Client: The target is TsaE, a tRNA threonylcarbamoyladenosine biosynthesis protein from a Flavobacteriaceae bacterium. The site covers a helix near its N-terminus and neighbouring loops.

Target sequence: MKWSFTLAELEQTATLLLTNSPTKVIRIDGDLGAGKTTLIAAAVKLLGVKDAANSPTFSLINTYEGLNGPIYHFDFYRLNHPDEALDIGLEEYLDSSYPCFIEWGERVLPHLPLHYDHFTLTQETSTSRVLEKHTT

Starting minibinder, 93 residues: SDEEQLEAFKKLASGENSAANSLINQGVKDVDVAARIFKTLIKIYGDFLEEVKDEILEQVEKFAERAFKDDEDAQDELMDIMEDAIEDWEDSQ

This is the structural model for those sequences.
């Protein structure tokens, strides 16, 4: 499934992301500048987070306070080896009952669960993007 | 195309990949949060609302029964909000 959107349609796109994600683990692929962090920020805002603004590129993980508990946001852009994610306890977060949003998840493929939701975000024009959900 | 959008919506309404199941697994437990999300689905599928409104309400009901188990007032509040939202959309067309 594919959805084309502009910044004005960001909330609608975040709604489609959430309502098409039956697992708690959401991997979003895309190049730098594709808008992954912007889309994740809109999604966690829908889940009740007040101040979701930044990718956790340097810290690997941000924890947001949602209305119904923590929400975890990972960015593995700077990861040198998948096993470095074990040092932050990635498997404990993925096994928790709380949502996990993952940028650059291809860098931790050996540690992802068997079943998760997988999307790709790509630039279509200077002002539009395409969100694609992959079948698992 | 219209057929592709309706087919995508039917996937949201069916089985373990349903919108209701997705929101339960995201930990949505607040009436206002749920209402905002389902109202946005009405906006996304507004051109097909006559074809999909019963399935949207069914998803709202499935969600409400699970998210607000033992809280019939919250279930009723969400259902009332969503029935009104569908009427408001229909009146605006």
């Amino acid at each position: 499934m594919k959805w084309s959107f502009t910044l004005a349609e960001l909330e609608q796109t975040a709604t489609l992301l959430l309502t098409n994600s039956p697992t708690k683990v959401i991997r979003i692929d895309g190049d730098l500048g594709a808008g992954k962090t912007t889309l994740i920020a809109a999604a966690v805002k829908l889940l009740g987070v007040k101040d979701a603004a930044n990718s956790p590129t340097f810290s690997l993980i941000n924890t947001y306070e949602g209305l119904n508990g923590p929400i975890y946001h990972f960015d593995f852009y700077r990861l040198n080896h998948p096993d470095e994610a074990l040092d932050i306890g990635l498997e404990e977060y993925l096994d928790s009952s709380y949502p996990c949003f993952i940028e650059w998840g291809e860098r931790v493929l050996p540690h992802l669960p068997l079943h998760y939701d997988h999307f790709t975000l790509t630039q279509e024009t200077s002002t539009s993007r395409v969100l694609e959900k992959h079948t698992t | 195309s219209d057929e592709e959008q309706l087919e995508a919506f039917k996937k949201l309404a069916s089985g373990e990949n349903s919108a209701a199941n997705s929101l339960i697994n995201q930990g949505v437990k607040d009436v206002d949060v749920a209402a905002r999300i389902f109202k946005t689905l009405i906006k996304i599928y507004g051109d097909f609302l006559e074809e999909v409104k019963d399935e949207i309400l069914e998803q709202v009901e499935k969600f409400a029964e699970r998210a607000f188990k033992d809280d019939e007032d919250a279930q009723d509040e969400l259902m009332d909000i969503m029935e009104d939202a569908i009427e408001d959309w229909e009146d605006s067309q």

Consultant: The structures and binding changes here are a model's predictions rather than observations. Each trial swaps binder residues in the parent, the best design so far, and is compared with it.

Client: What does valine 28 to phenylalanine do?

Consultant: Predicted binding is much weaker. In a binder loop, Val28 only grazes the target's Leu47 and Asn68. The variant cannot be placed reliably, perhaps because the ring lacks room.

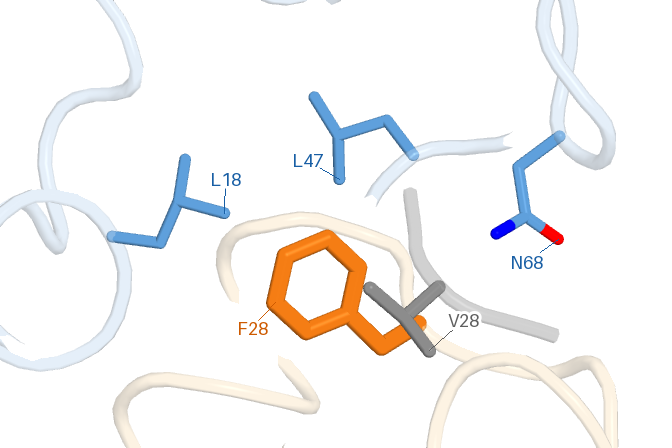
Valine 28 (gray) to phenylalanine (orange), with target Leu18, Leu47 and Asn68 (blue). Here and below, any dashes link polar atoms that lie close in one sampled model; the text follows the consensus of the predictions, so the two can differ.

Client: And serine 22 to asparagine, in helix 2?

Consultant: It is expected to hurt. Ser22 hydrogen-bonds to the target backbone at Thr19 and Ser21. Asparagine reaches target Pro22 but keeps only the Thr19 bond, suggesting that the short hydroxyl fits this backbone better.

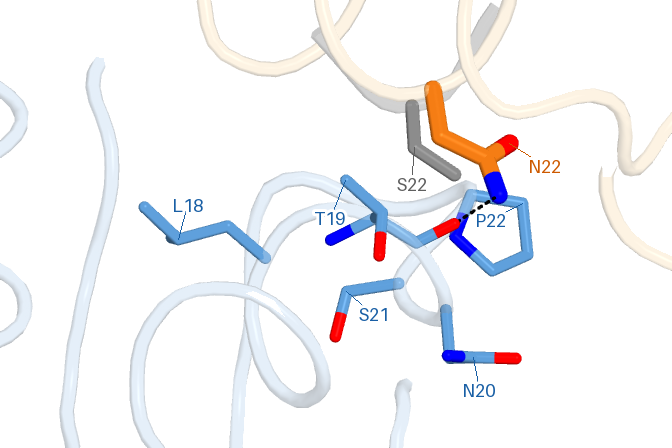
Serine 22 to asparagine, with target Thr19, Ser21 and Pro22.

Client: Isoleucine 37 to asparagine, in helix 3?

Consultant: That is computed to be highly unfavorable, with no dependable pose. Ile37 only brushes target Thr15, Thr19 and Leu46, so direct contacts explain little. A polar amide may disturb the binder's own hydrophobic packing.

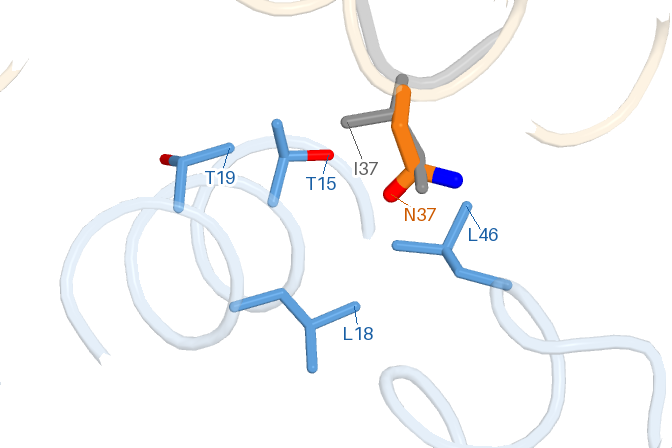
Isoleucine 37 to asparagine on the parent's pose, with target Thr15, Thr19 and Leu46.

Client: How about asparagine 17 to isoleucine?

Consultant: Predicted binding is essentially unchanged, so the parent stays. This loop residue trades contact with target Pro22 for Asn20, apparently an even exchange.

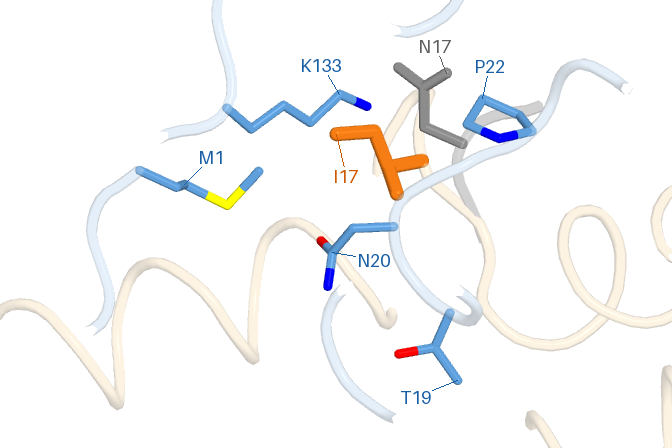
Asparagine 17 to isoleucine, with target Asn20 and Pro22.

Client: Glutamine 26 to arginine, together with leucine 41 to tyrosine?

Consultant: The pair is predicted to bind far worse. In helix 2, Gln26 touches target Leu18 and hydrogen-bonds to the backbone of Ser21 and Thr23. In helix 3, Leu41 rests against target Thr15 and Thr19. Both replacements are bulkier, but no clear pose emerges, and neither can be blamed alone.

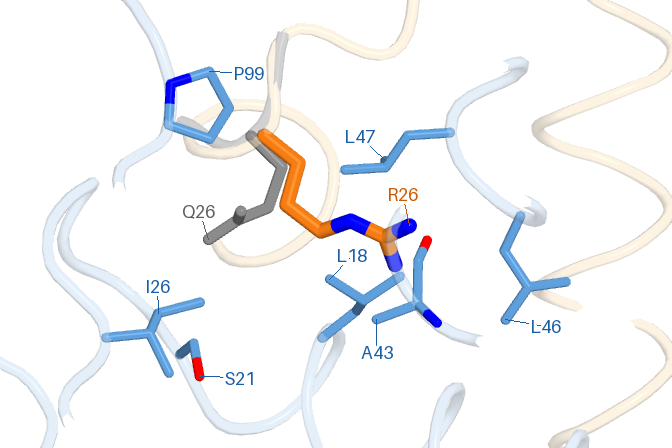
Glutamine 26 to arginine on the parent's pose, with target Leu18, Ser21 and Leu47.

Client: Alanine 19 to lysine?

Consultant: Predicted binding is greatly reduced. The binder's Ala19, in helix 2, sits against the target's Thr19. A long, charged side chain probably cannot fit there, though the variant's placement is uncertain.

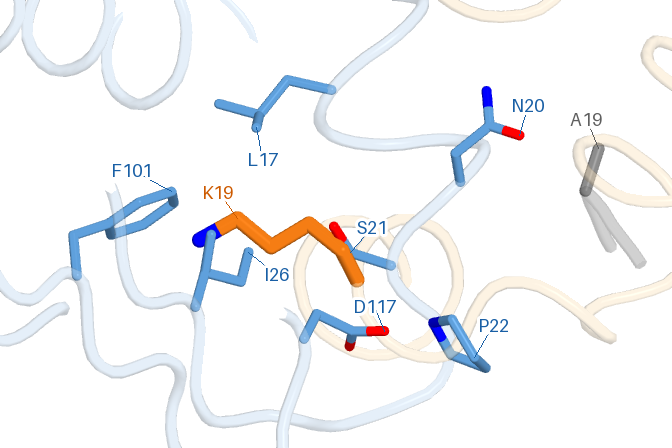
Alanine 19 to lysine on the parent's pose, with target Asn20, Ser21 and Pro22.

Client: What about serine 22 to valine?

Consultant: It is expected to hurt badly. Valine touches target Thr19 and Pro22 but, lacking a hydroxyl, loses both hydrogen bonds. Binder Ala19 and Leu23 also leave Thr19, and binder Asn25 loses its bond to Pro22. New backbone bonds to target Lys24 and Asn68 apparently cannot compensate.

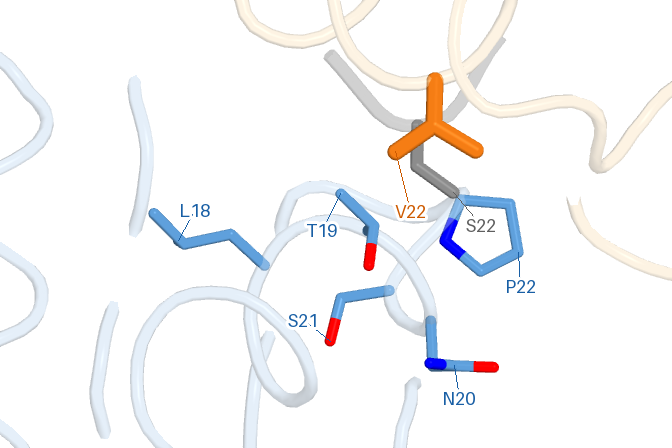
Serine 22 to valine, with target Thr19, Ser21 and Pro22.

Client: Valine 28 to asparagine, plus isoleucine 44 to tyrosine?

Consultant: Predicted binding is far weaker, with no trustworthy pose. Ile44, in helix 3, lies against target Gln12, Thr15 and Leu16. Tyrosine might crowd them, or asparagine might unsettle the binder's loop; this trial cannot separate the two.

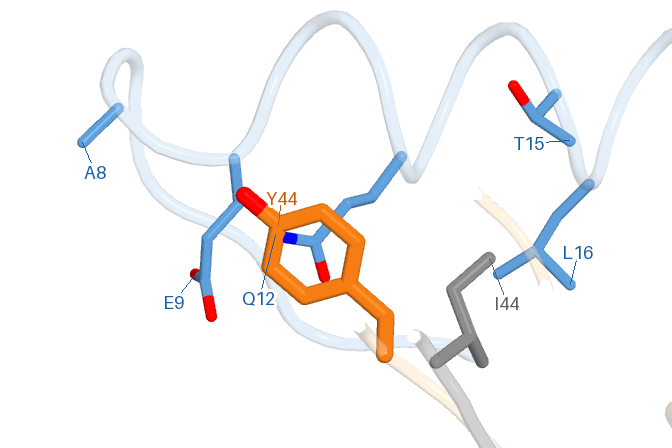
Isoleucine 44 to tyrosine on the parent's pose, with target Gln12, Thr15 and Leu16.

Client: Alanine 8 to leucine, with glutamine 26 to tyrosine?

Consultant: This is predicted to bind worse. In helix 1, Leu8 meets target Met1 and Trp3, where alanine hardly reaches Met1. Tyr26 replaces glutamine's backbone bonds with a bond to target Ser21 and adds contact with Lys24, Ile26, Leu47 and Pro99. However, binder Ser22 loses target Ser21, and binder Leu23 loses Thr19, so the added bulk may displace helix 2.

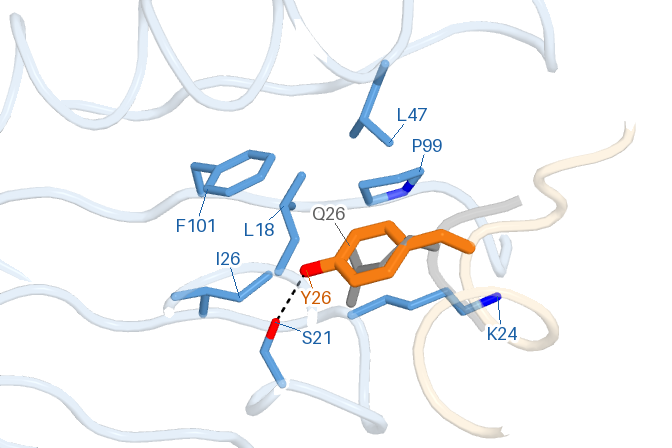
Glutamine 26 to tyrosine, with target Leu18, Ser21, Lys24 and Pro99.

Client: Serine 18 to histidine and glycine 27 to threonine, both in loops?

Consultant: Together they are computed to be very unfavorable, leaving the pose unresolved. Ser18 skims target Thr19, while Gly27's backbone hydrogen-bonds to target Asn68. That turn may need glycine's flexibility, but either swap could be responsible.

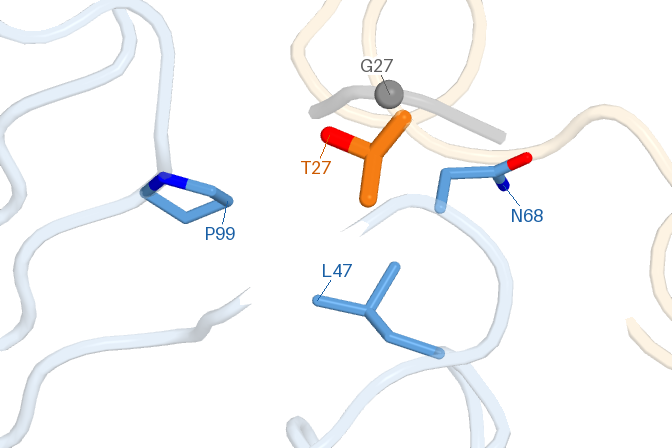
Glycine 27 to threonine, with target Leu47, Asn68 and Pro99.

Client: Threonine 40 to asparagine, in helix 3?

Consultant: Predicted binding is improved, and this becomes the parent. Threonine simply rests against target Gln12 and Thr15, whereas asparagine hydrogen-bonds to Glu11 and Thr15. Its amide seems well matched to this polar patch. Binder Ile37 also gains target Leu46, and binder Leu12 shifts from Thr19 to Met1.

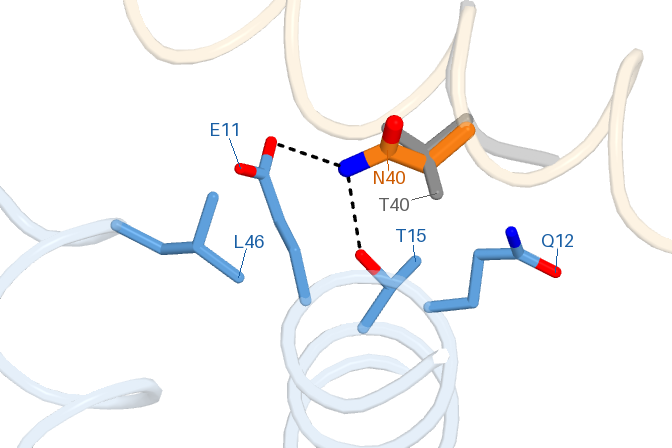
Threonine 40 to asparagine, with target Glu11, Gln12 and Thr15.

Client: Serine 22 to tyrosine, with isoleucine 44 to leucine?

Consultant: The variant is predicted to bind much worse and has no reliable placement. A ring probably cannot reproduce serine's close backbone bonds, though leucine's different branching could also fit the target helix poorly.

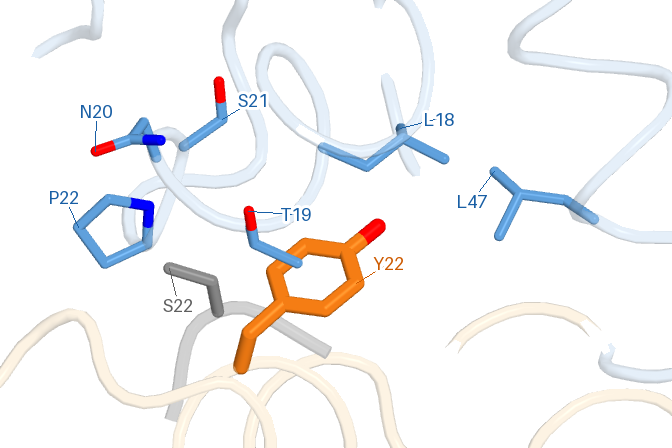
Serine 22 to tyrosine, with target Thr19, Ser21 and Pro22.

Client: And serine 22 to asparagine on this parent?

Consultant: Predicted binding is again weaker. The bond to the target's Ser21 backbone disappears, binder Ala8 and Leu12 lose Met1, and binder Leu23 loses Leu18, although Leu12 regains Thr19.

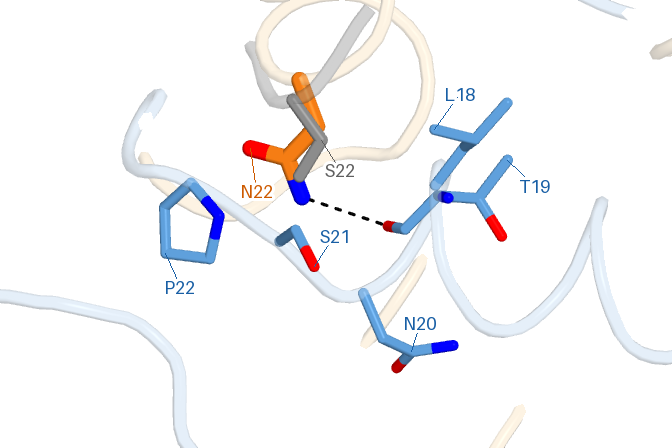
Serine 22 to asparagine, with target Leu18, Thr19 and Ser21.

Client: Alanine 8 to aspartate, with glutamine 26 to leucine?

Consultant: The pair is expected to help, and both join Asn40 in the parent. Asp8 touches target Met1, as alanine does. Leu26 gives up the bond to target Ser21 but keeps Leu18 and adds Lys24 and Pro99. Leucine plausibly suits these largely hydrocarbon side chains, but neither swap is tested alone.

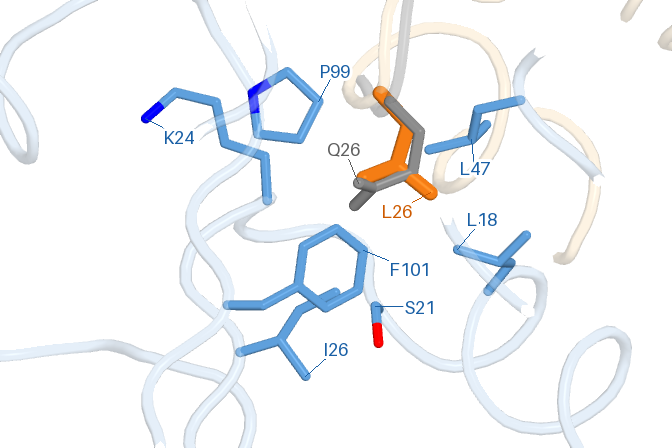
Glutamine 26 to leucine, with target Leu18, Lys24 and Pro99.

Client: Aspartate 8 to glutamate, with serine 22 to asparagine?

Consultant: Predicted binding is about the same, and the parent stays. Glu8 adds packing and a hydrogen bond with target Trp3, while Asn22 again loses the Ser21 bond. The contacts do not settle why asparagine is tolerated here.

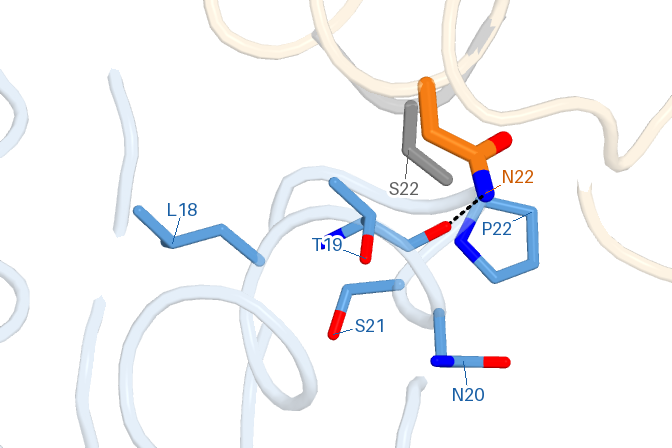
Serine 22 to asparagine, with target Thr19, Ser21 and Pro22.

Client: Aspartate 8 to glutamate alone?

Consultant: It is computed to be roughly neutral and is not kept. The longer side chain retains target Met1 and hydrogen-bonds to Trp3, so that extra bond appears to offer little by itself.

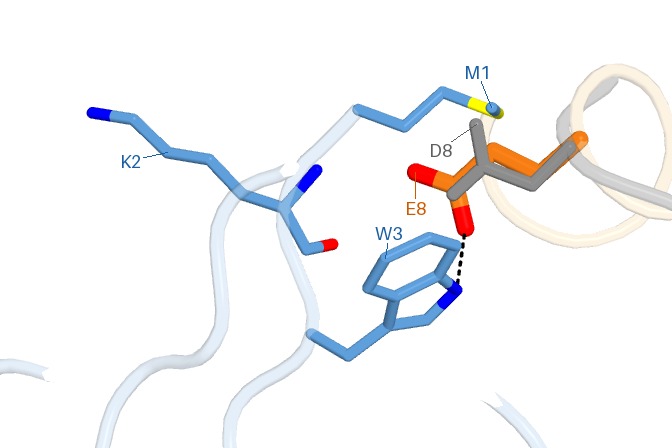
Aspartate 8 to glutamate, with target Met1 and Trp3.

Client: Glutamate 58 to aspartate?

Consultant: Predicted binding is effectively unchanged, and the parent stays. This helix 4 position keeps its charge and makes no lasting target contact with either side chain.

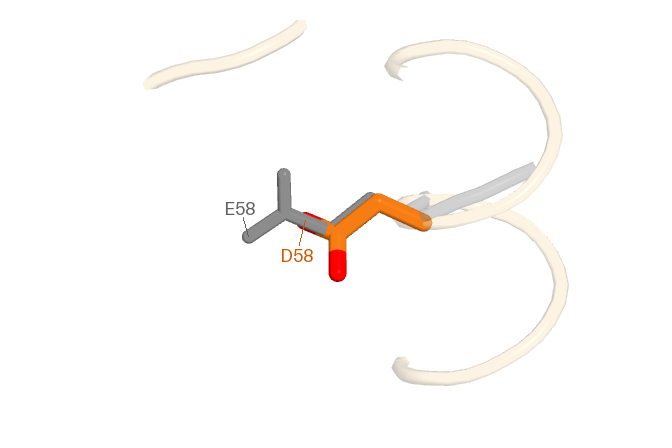
Glutamate 58 to aspartate, with no target residue close enough to draw.

Client: Which design is best overall?

Consultant: The one carrying alanine 8 to aspartate, glutamine 26 to leucine and threonine 40 to asparagine. Its predicted binding is far stronger than the starting design's, with a confidently modelled interface.

Final sequence: SDEEQLEDFKKLASGENSAANSLINLGVKDVDVAARIFKNLIKIYGDFLEEVKDEILEQVEKFAERAFKDDEDAQDELMDIMEDAIEDWEDSQ

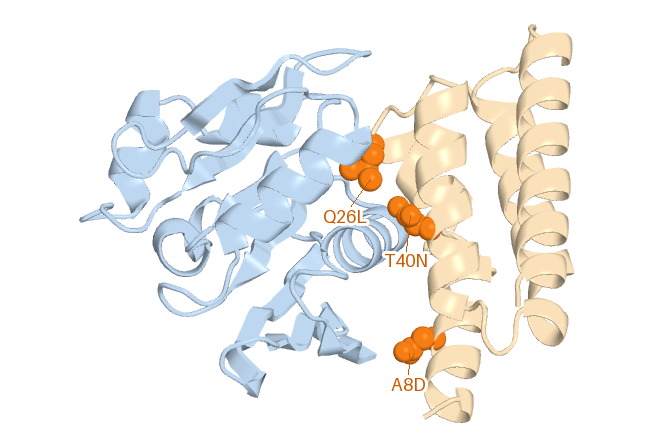
The final complex, with the target pale blue, the binder pale orange and changed side chains as orange spheres.

Client: So what does this target want from a binder?

Consultant: The predictions favor a close fit by helices 2 and 3 around target Thr15, Leu18 and Thr19. In helix 2, they favor a small Ala19, a Ser22 hydroxyl bonding to the target backbone and, probably, an aliphatic Leu26 against target Leu18, Lys24 and Pro99. In helix 3, they favor an amide at position 40 for target Glu11 and Thr15, alongside Arg36's salt bridge to Glu11 and the hydrophobic Leu41 and Ile44. Between the helices, Gly27 bonds to target Asn68.

They disfavor lysine at binder position 19, phenylalanine at 28, asparagine at 37 and, in most settings, replacing Ser22. Extra contacts alone do not ensure stronger predicted binding, and even residues that scarcely reach the target can be costly to change.